Tuning a nanobody against a DUF4314 protein

This site poses a problem of mixed chemistry: exposed methionine, leucine and phenylalanine side chains lie among glutamates and lysines. A binder has to cover the greasy parts without stripping water from charged groups and leaving them unpartnered. The target is a DUF4314 domain-containing protein from Planctomycetaceae, and the binder is a 117-residue nanobody.

Target sequence: MAGKTLTKLTAGTKVRVKDGTPLPEFPDTDCGGWTGEIMEHIGKKSSPRYVLQWDDNTVAQFDEEYIAQCEEKKLFHLMACFEAEELEVAE

Starting nanobody: QVQLQESGGGLVQAGGSLRLSCKASGILLSDYFTTWYRQAPGKERELVALISTGGRTATVDSVKGRFTISRDNVQNTVYLEMNNLKPEDTAVYYCNARDFFPEGDYWGQGTQVTVSS

This is the structural model for those sequences.
């Protein structure tokens, strides 16, 4: 197994979701290519996760149904949480 | 006992400004993602702005550039500065504090903002 995702992305780093990555909590939605920036790191376990804020281009594609589903699941539609292996540094 | 109390709402003319406050007791808002939501009559509640535990902020497009969320850790209070208000901003505004682990999801009772044309 890779080094267990111990790589740390700092707040403000612009990232892109890797191709073929399902959106967390929405397994039928492929969010590969979606872009944003690291908002903060959560969890100090062996599997750290990153909260990223979606950029304007990504948010612009969200429809009312997606936003309503986020509220139902207690998720903020402006952000999502990923493991480091699911992200790559963008531009 | 956790309590969130919103204040600062009221009646204001279009183009005006208001500052909403969300004062917490029983928790430290710096430990939570604190969010302002709003709900207009007959509409679904919608996210407006949030501030992370680390102080980074996000706002929805409809209020970007007009609303600013901030936090005062000494007062344990989160603010929503609302400028250039429009009639479509009329709603009850709610404060929410939520963490990413399943322990906390706290809501205030809301404060009415009414913007007349």
């Amino acid at each position: 197994m890779a080094g267990k995702t111990l790589t740390k992305l700092t707040a403000g780093t612009k990232v892109r979701v890797k191709d073929g990555t399902p959106l967390p909590e929405f397994p039928d939605t492929d969010c590969g290519g979606w872009t944003g920036e690291i908002m903060e790191h959560i969890g100090k376990k062996s599997s750290p996760r990153y909260v990223l804020q979606w950029d304007d281009n990504t948010v612009a594609q969200f429809d009312e149904e997606y936003i309503a589903q986020c509220e139902e699941k207690k998720l903020f539609h402006l952000m999502a949480c990923f493991e480091a292996e699911e992200l790559e540094v963008a531009e | 006992q956790v309590q969130l109390q919103e204040s600062g709402g009221g009646l204001v003319q279009a183009g005006g400004s208001l500052r909403l406050s969300c004062k917490a007791s029983g928790i430290l808002l710096s430990d939570y993602f604190t969010t302002w939501y709003r709900q207009a009559p007959g509409k679904e509640r919608e996210l407006v702005a949030l501030i992370s535990t680390g102080g980074r902020t996000a706002t929805v497009d409809s209020v970007k550039g007009r609303f600013t969320i901030s936090r005062d850790n000494v007062q344990n209070t989160v603010y929503l500065e609302m400028n250039n208000l429009k009639p479509e901003d009329t709603a009850v505004y709610y404060c929410n504090a939520r963490d990413f682990f399943p322990e906390g999801d706290y809501w205030g009772q809301g404060t009415q903002v009414t913007v007349s044309s």

All structures and outcomes here come from computation, not from experiment. Numbering runs sequentially along each chain rather than following an antibody scheme. Mutations are always in the nanobody, and each design is built on the best one so far, which I call the parent.

Design 1. If I had to sum up the prediction for S52A plus F100Y in a word, it'd be worse. The pair removes a hydroxyl from CDR2 and adds one to an aromatic ring in CDR3. Neither this design nor the starting nanobody docks reliably, so I can't blame a particular contact.

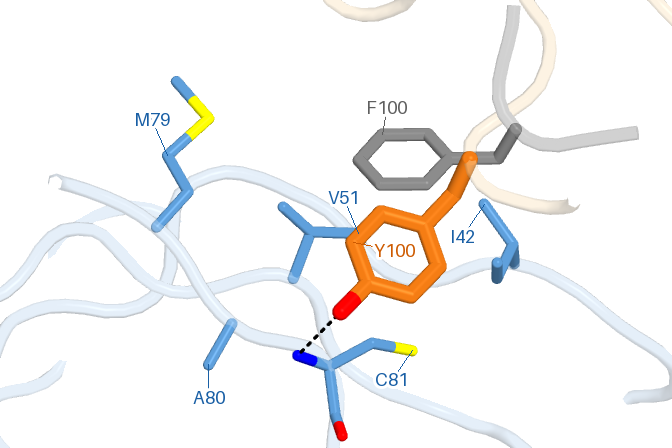
F100Y is shown with the old side chain in gray, the new one in orange, and target I42, V51, M79, A80 and C81 in blue. Each close-up shows one of several predicted models, with close polar atoms joined by dashes; only those that persist from model to model count as bonds in the text.

Design 2. With F100Y alone in place, the target is predicted to be engaged less well than by the parent. That isolates the extra hydroxyl as unhelpful in this background, though the placement is too uncertain to say why.

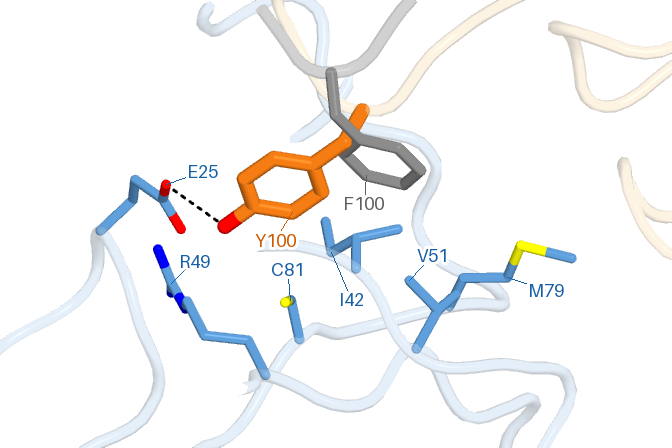
F100Y is shown with target E25, I42, R49, V51, M79 and C81.

Design 3. Per the model, combining F33Y, T35S and F100Y probably impairs recognition of the target. The two CDR1 mutations add a ring hydroxyl and remove a methyl group. No trustworthy binding mode emerges, and their effects can't be separated from that of F100Y.

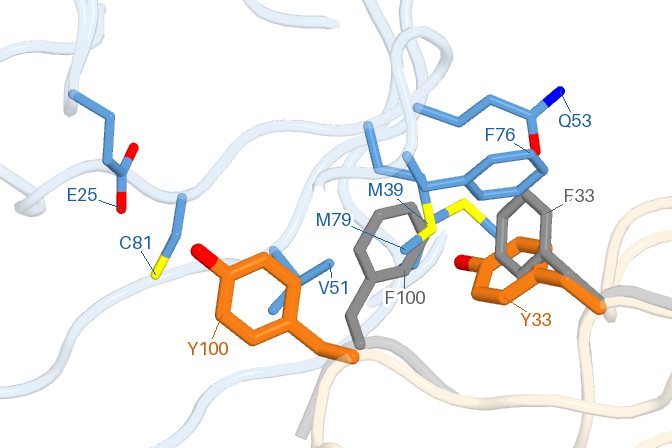
F100Y and F33Y, with the old binder overlaid on the new pose, appear with target E25, M39, V51, Q53, F76, M79 and C81.

Design 4. For T53V, the predicted consequence for complex formation is a loss. Valine keeps threonine's branched shape at this CDR2 position but has no hydroxyl. The lost polarity may matter, although without a dependable structure that is only a guess.

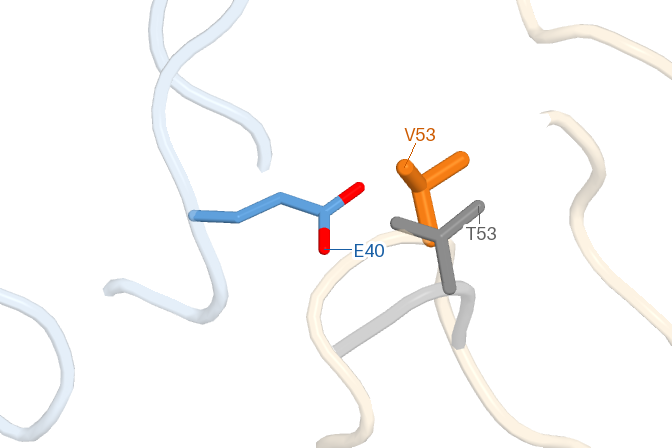
T53V is shown beside target E40.

Design 5. When F33Y and S52A are introduced into the parent, predicted binding is weakened. CDR1 gains a hydrogen-bonding group while CDR2 gives one up, and the nanobody still has no convincing position on the target.

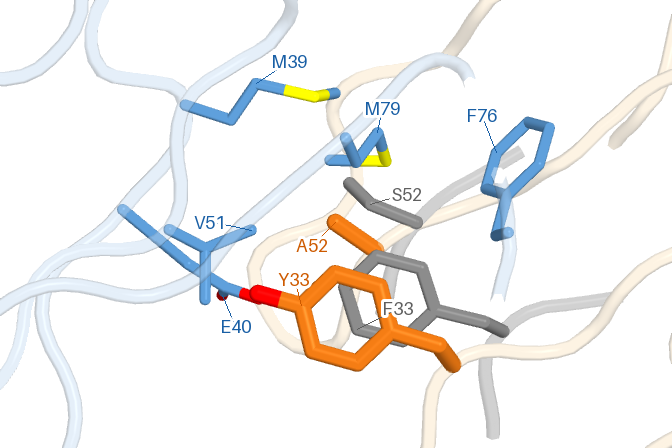
F33Y and S52A appear with target M39, E40, V51, F76 and M79.

Design 6. Once T35S is made on its own, binding is expected to decrease relative to the parent. Serine keeps the hydroxyl but loses the branching that generally suits a beta strand. The modelled complex is too doubtful to show whether that is the cause.

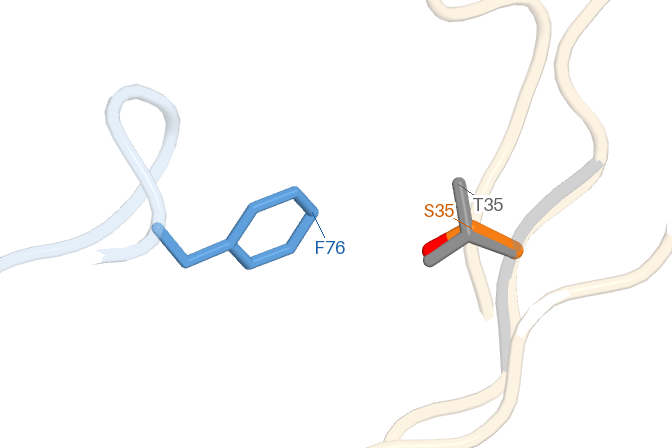
T35S is shown with target F76, the old binder superimposed on the new pose.

Design 7. My one-word summary of T35S, T53V and F100Y together, as modelled, is worse. Each has already lost ground alone, and combining them across the three CDRs brings neither a rescue nor interpretable contacts.

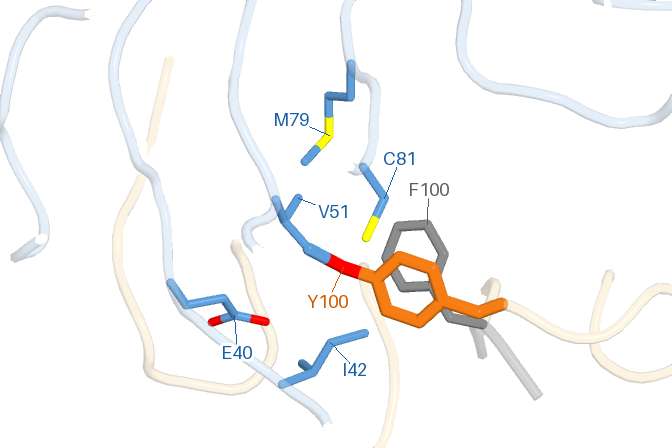
F100Y appears with target E40, I42, V51, M79 and C81.

Design 8. With L50V and R56T in place, the nanobody is predicted to engage the target less well than the parent does. Both shorten CDR2 side chains, and R56T also removes a positive charge. The docking remains unresolved, and the starting sequence remains the parent.

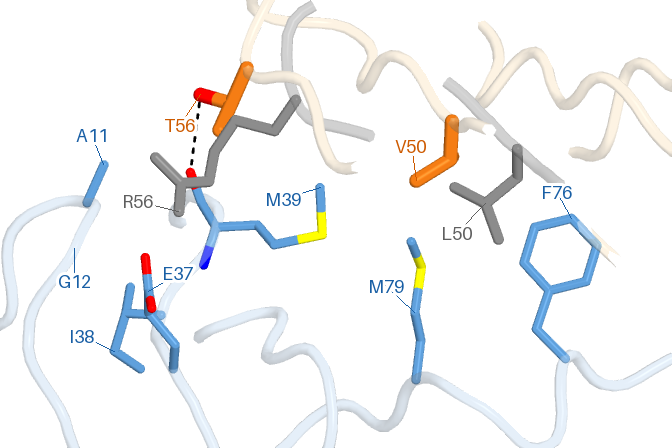
R56T and L50V are shown with target A11, G12, E37, I38, M39, F76 and M79.

Design 9. According to the model, F101P probably enhances recognition of the target, and by a large margin. The nanobody now settles into a defined pose, yet P101 in CDR3 makes no consistent contact with the target, so direct contacts don't explain the gain. Proline restricts the backbone, and my inference is that it favors a loop shape that lets other residues dock. Removing the bulky ring could also help. This becomes the parent.

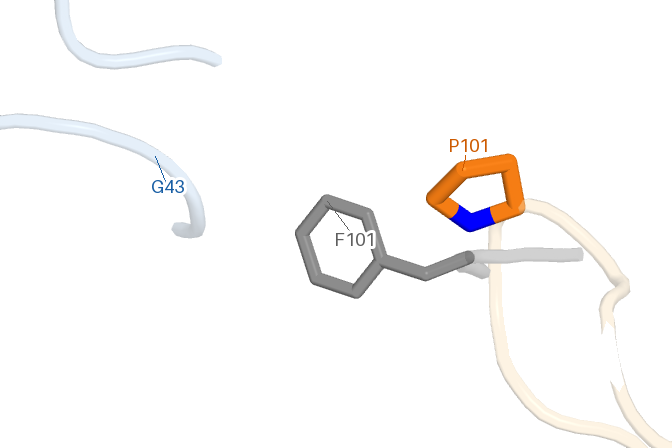
F101P is shown with target G43.

Design 10. For S52R, G54A and T59L, all in CDR2, the computed effect on complex formation is a large loss. In the parent, S52 rests against target M39 and hydrogen-bonds to target E40, the G54 backbone also bonds to that glutamate, and T59 only grazes target L78. The mutant can no longer be placed reliably. Arginine may be too large for this close approach, or alanine may disturb a turn that needs glycine, but no single mutation is isolated.

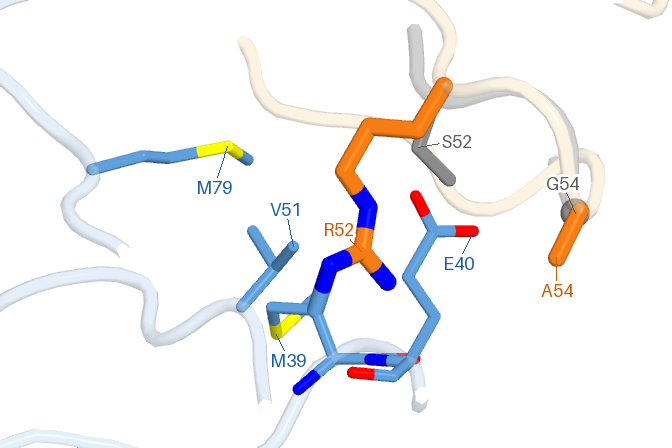
S52R and G54A appear with target M39, E40, V51 and M79.

Design 11. When L50Y and F100H go into the parent, modelled binding is greatly weakened. Beforehand, L50 in CDR2 sits against target F76 and M79, while F100 in CDR3 brushes target L75. Afterward there is no credible docking to inspect. Leucine suits that nonpolar patch, where a larger, stiffer tyrosine might not fit, though the more polar histidine could share the blame. The F101P design stays the parent.

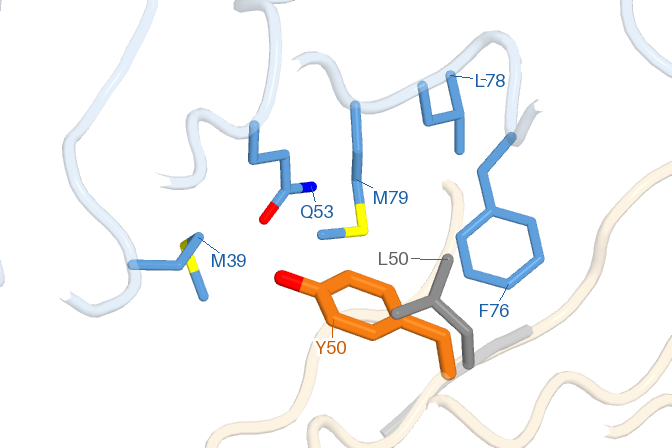
L50Y is shown with target M39, Q53, F76, L78 and M79.

Design 12. Once F33Y and T35S are added, binding is expected to increase relative to the parent. Y33 keeps phenylalanine's packing against target E40, V51, F76 and M79 and adds a hydrogen bond to that glutamate. Tyrosine suits such a boundary, offering a ring to the greasy side and a hydroxyl to the charged side. S35 touches target F76 as threonine does. Elsewhere, binder L47 now meets target H77, and binder A58 meets target L78. The new bond is a tempting explanation, but the credit belongs to the pair. Both are carried forward, despite featuring in losing designs before P101 was present.

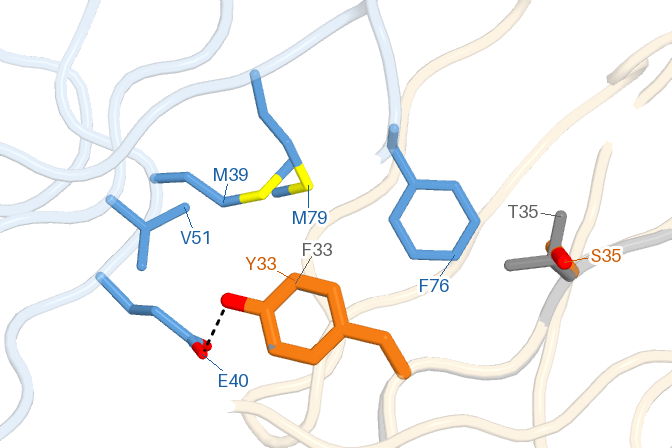
F33Y and T35S appear with target M39, E40, V51, F76 and M79.

Design 13. Per the model, S52A with the reversion P101F probably impairs recognition severely. A52 loses serine's hydrogen bond to target E40 and only skims that residue and target M39. Binder R56 loses its contact with target A11 and its bond to the target M39 backbone, and binder A58 leaves target L78. The new packing of F101 on target I42 and F100 on target C81 evidently doesn't compensate. Given design 9, I suspect the missing proline, though S52A may contribute. Neither mutation is kept.

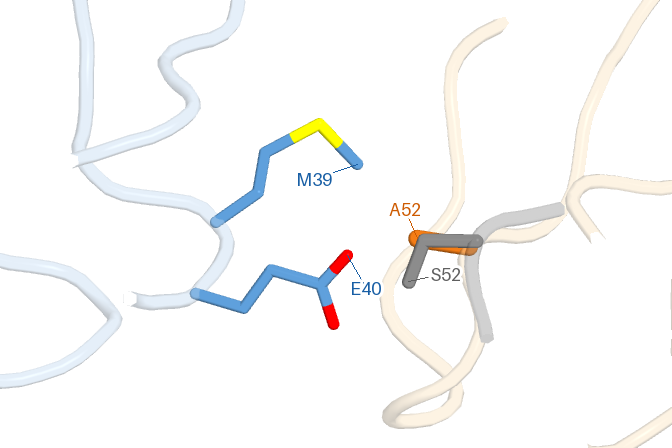
S52A is shown beside target M39 and E40.

Design 14. With S52A, T53K and F100Y in place, the target is predicted to be engaged better than by the parent. A52 gives up the bond to target E40 but stays against target M39. K53 bonds to target E40 through its backbone, in place of threonine's hydrogen bond. Its positive charge may suit the acidic neighborhood, but no salt bridge appears. The ring at 100 shifts from target F76 and M79 to target L75, M79 and C81. Binder P102 also picks up target L75, while binder R56 loses its bond to the target M39 backbone. Broader CDR3 packing may outweigh the lost bonds, but the three mutations can't be judged separately. All pass into the new parent.

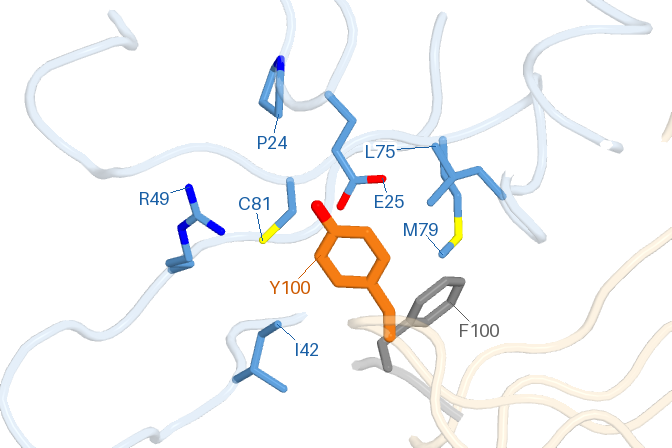
F100Y appears with target P24, E25, I42, R49, L75, M79 and C81.

Design 15. For R98Q, the predicted consequence for complex formation is a large loss. In the parent, this CDR3 arginine forms a salt bridge with target E71, hydrogen-bonds to the target K74 backbone, and lies against target K74 and F76. Glutamine, shorter and neutral, keeps only the contact with target F76. The damage spreads: binder Y37 loses its bond to target E71, binder T57 its backbone bond to target Q53, and binder Y100 its contact with target L75. New packing of Y100 on target F76 and P101 on target I42 doesn't make up for it. Since this is a single mutation, I infer that R98 helps position the wider interface. The arginine stays.

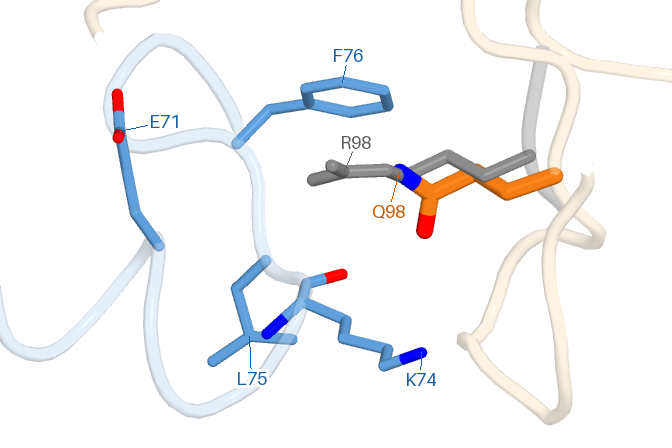
R98Q is shown with target E71, K74, L75 and F76.

Design 16. When S35T, A52T and K53S are introduced into the parent, predicted binding is sharply weakened. T35 still touches target F76, and T52 keeps target M39 while adding packing and a hydrogen bond to target E40. S53, however, hardly reaches that glutamate. Binder Y100 gains target F76, but binder L47 loses target H77, and binder R56 loses both target A11 and its salt bridge to target E37. The extra bulk at 35 and 52 may shift the nanobody, or the lysine may be missed. Either way, regaining a hydrogen bond is no guarantee of a better interface.

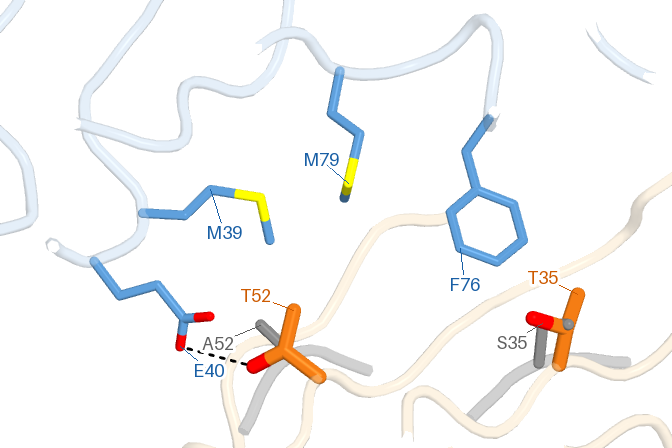
A52T and S35T appear with target M39, E40, F76 and M79.

The best overall is design 14, carrying F33Y, T35S, S52A, T53K, F100Y and F101P. It is predicted to bind far better than the starting nanobody, with a confidently modelled interface.

Final sequence: QVQLQESGGGLVQAGGSLRLSCKASGILLSDYYTSWYRQAPGKERELVALIAKGGRTATVDSVKGRFTISRDNVQNTVYLEMNNLKPEDTAVYYCNARDYPPEGDYWGQGTQVTVSS

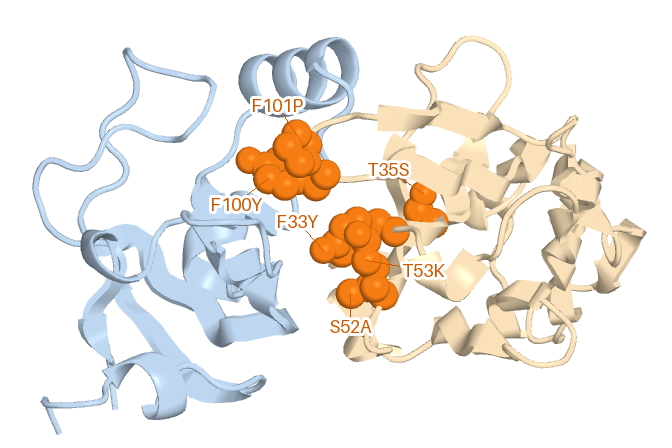
The whole final complex is shown with the target in pale blue, the binder in pale orange, and side chains that differ from the start as orange spheres.

So what does this target want? The predictions favor a nonpolar cover over target F76, L78 and M79, supplied by binder L50, Y33 and the framework residues Y37, L47 and V60, with a small serine at 35. In CDR3 they favor proline at 101, apparently for loop shape, while Y100 and P102 extend the packing to target L75. Tyrosine at 100, like Y33, S35 and A52, succeeds only in combination and with that proline present.

Around this core, the favored design gives the target's charges partners. Arginine at 98, facing target E71, has the most direct support. Binder R56, K64 and D105 pair with target E37, D56 and K74 respectively, though none is tested alone. Target E40 takes hydrogen bonds from binder Y33 and the backbone of K53 and G54, beside a small residue at 52 that rests on target M39.

The predictions argue against glutamine at 98 and phenylalanine at 101. More tentatively, because those mutations come in groups, they also argue against added bulk at 50, 52 or 54, where CDR2 approaches the target closely.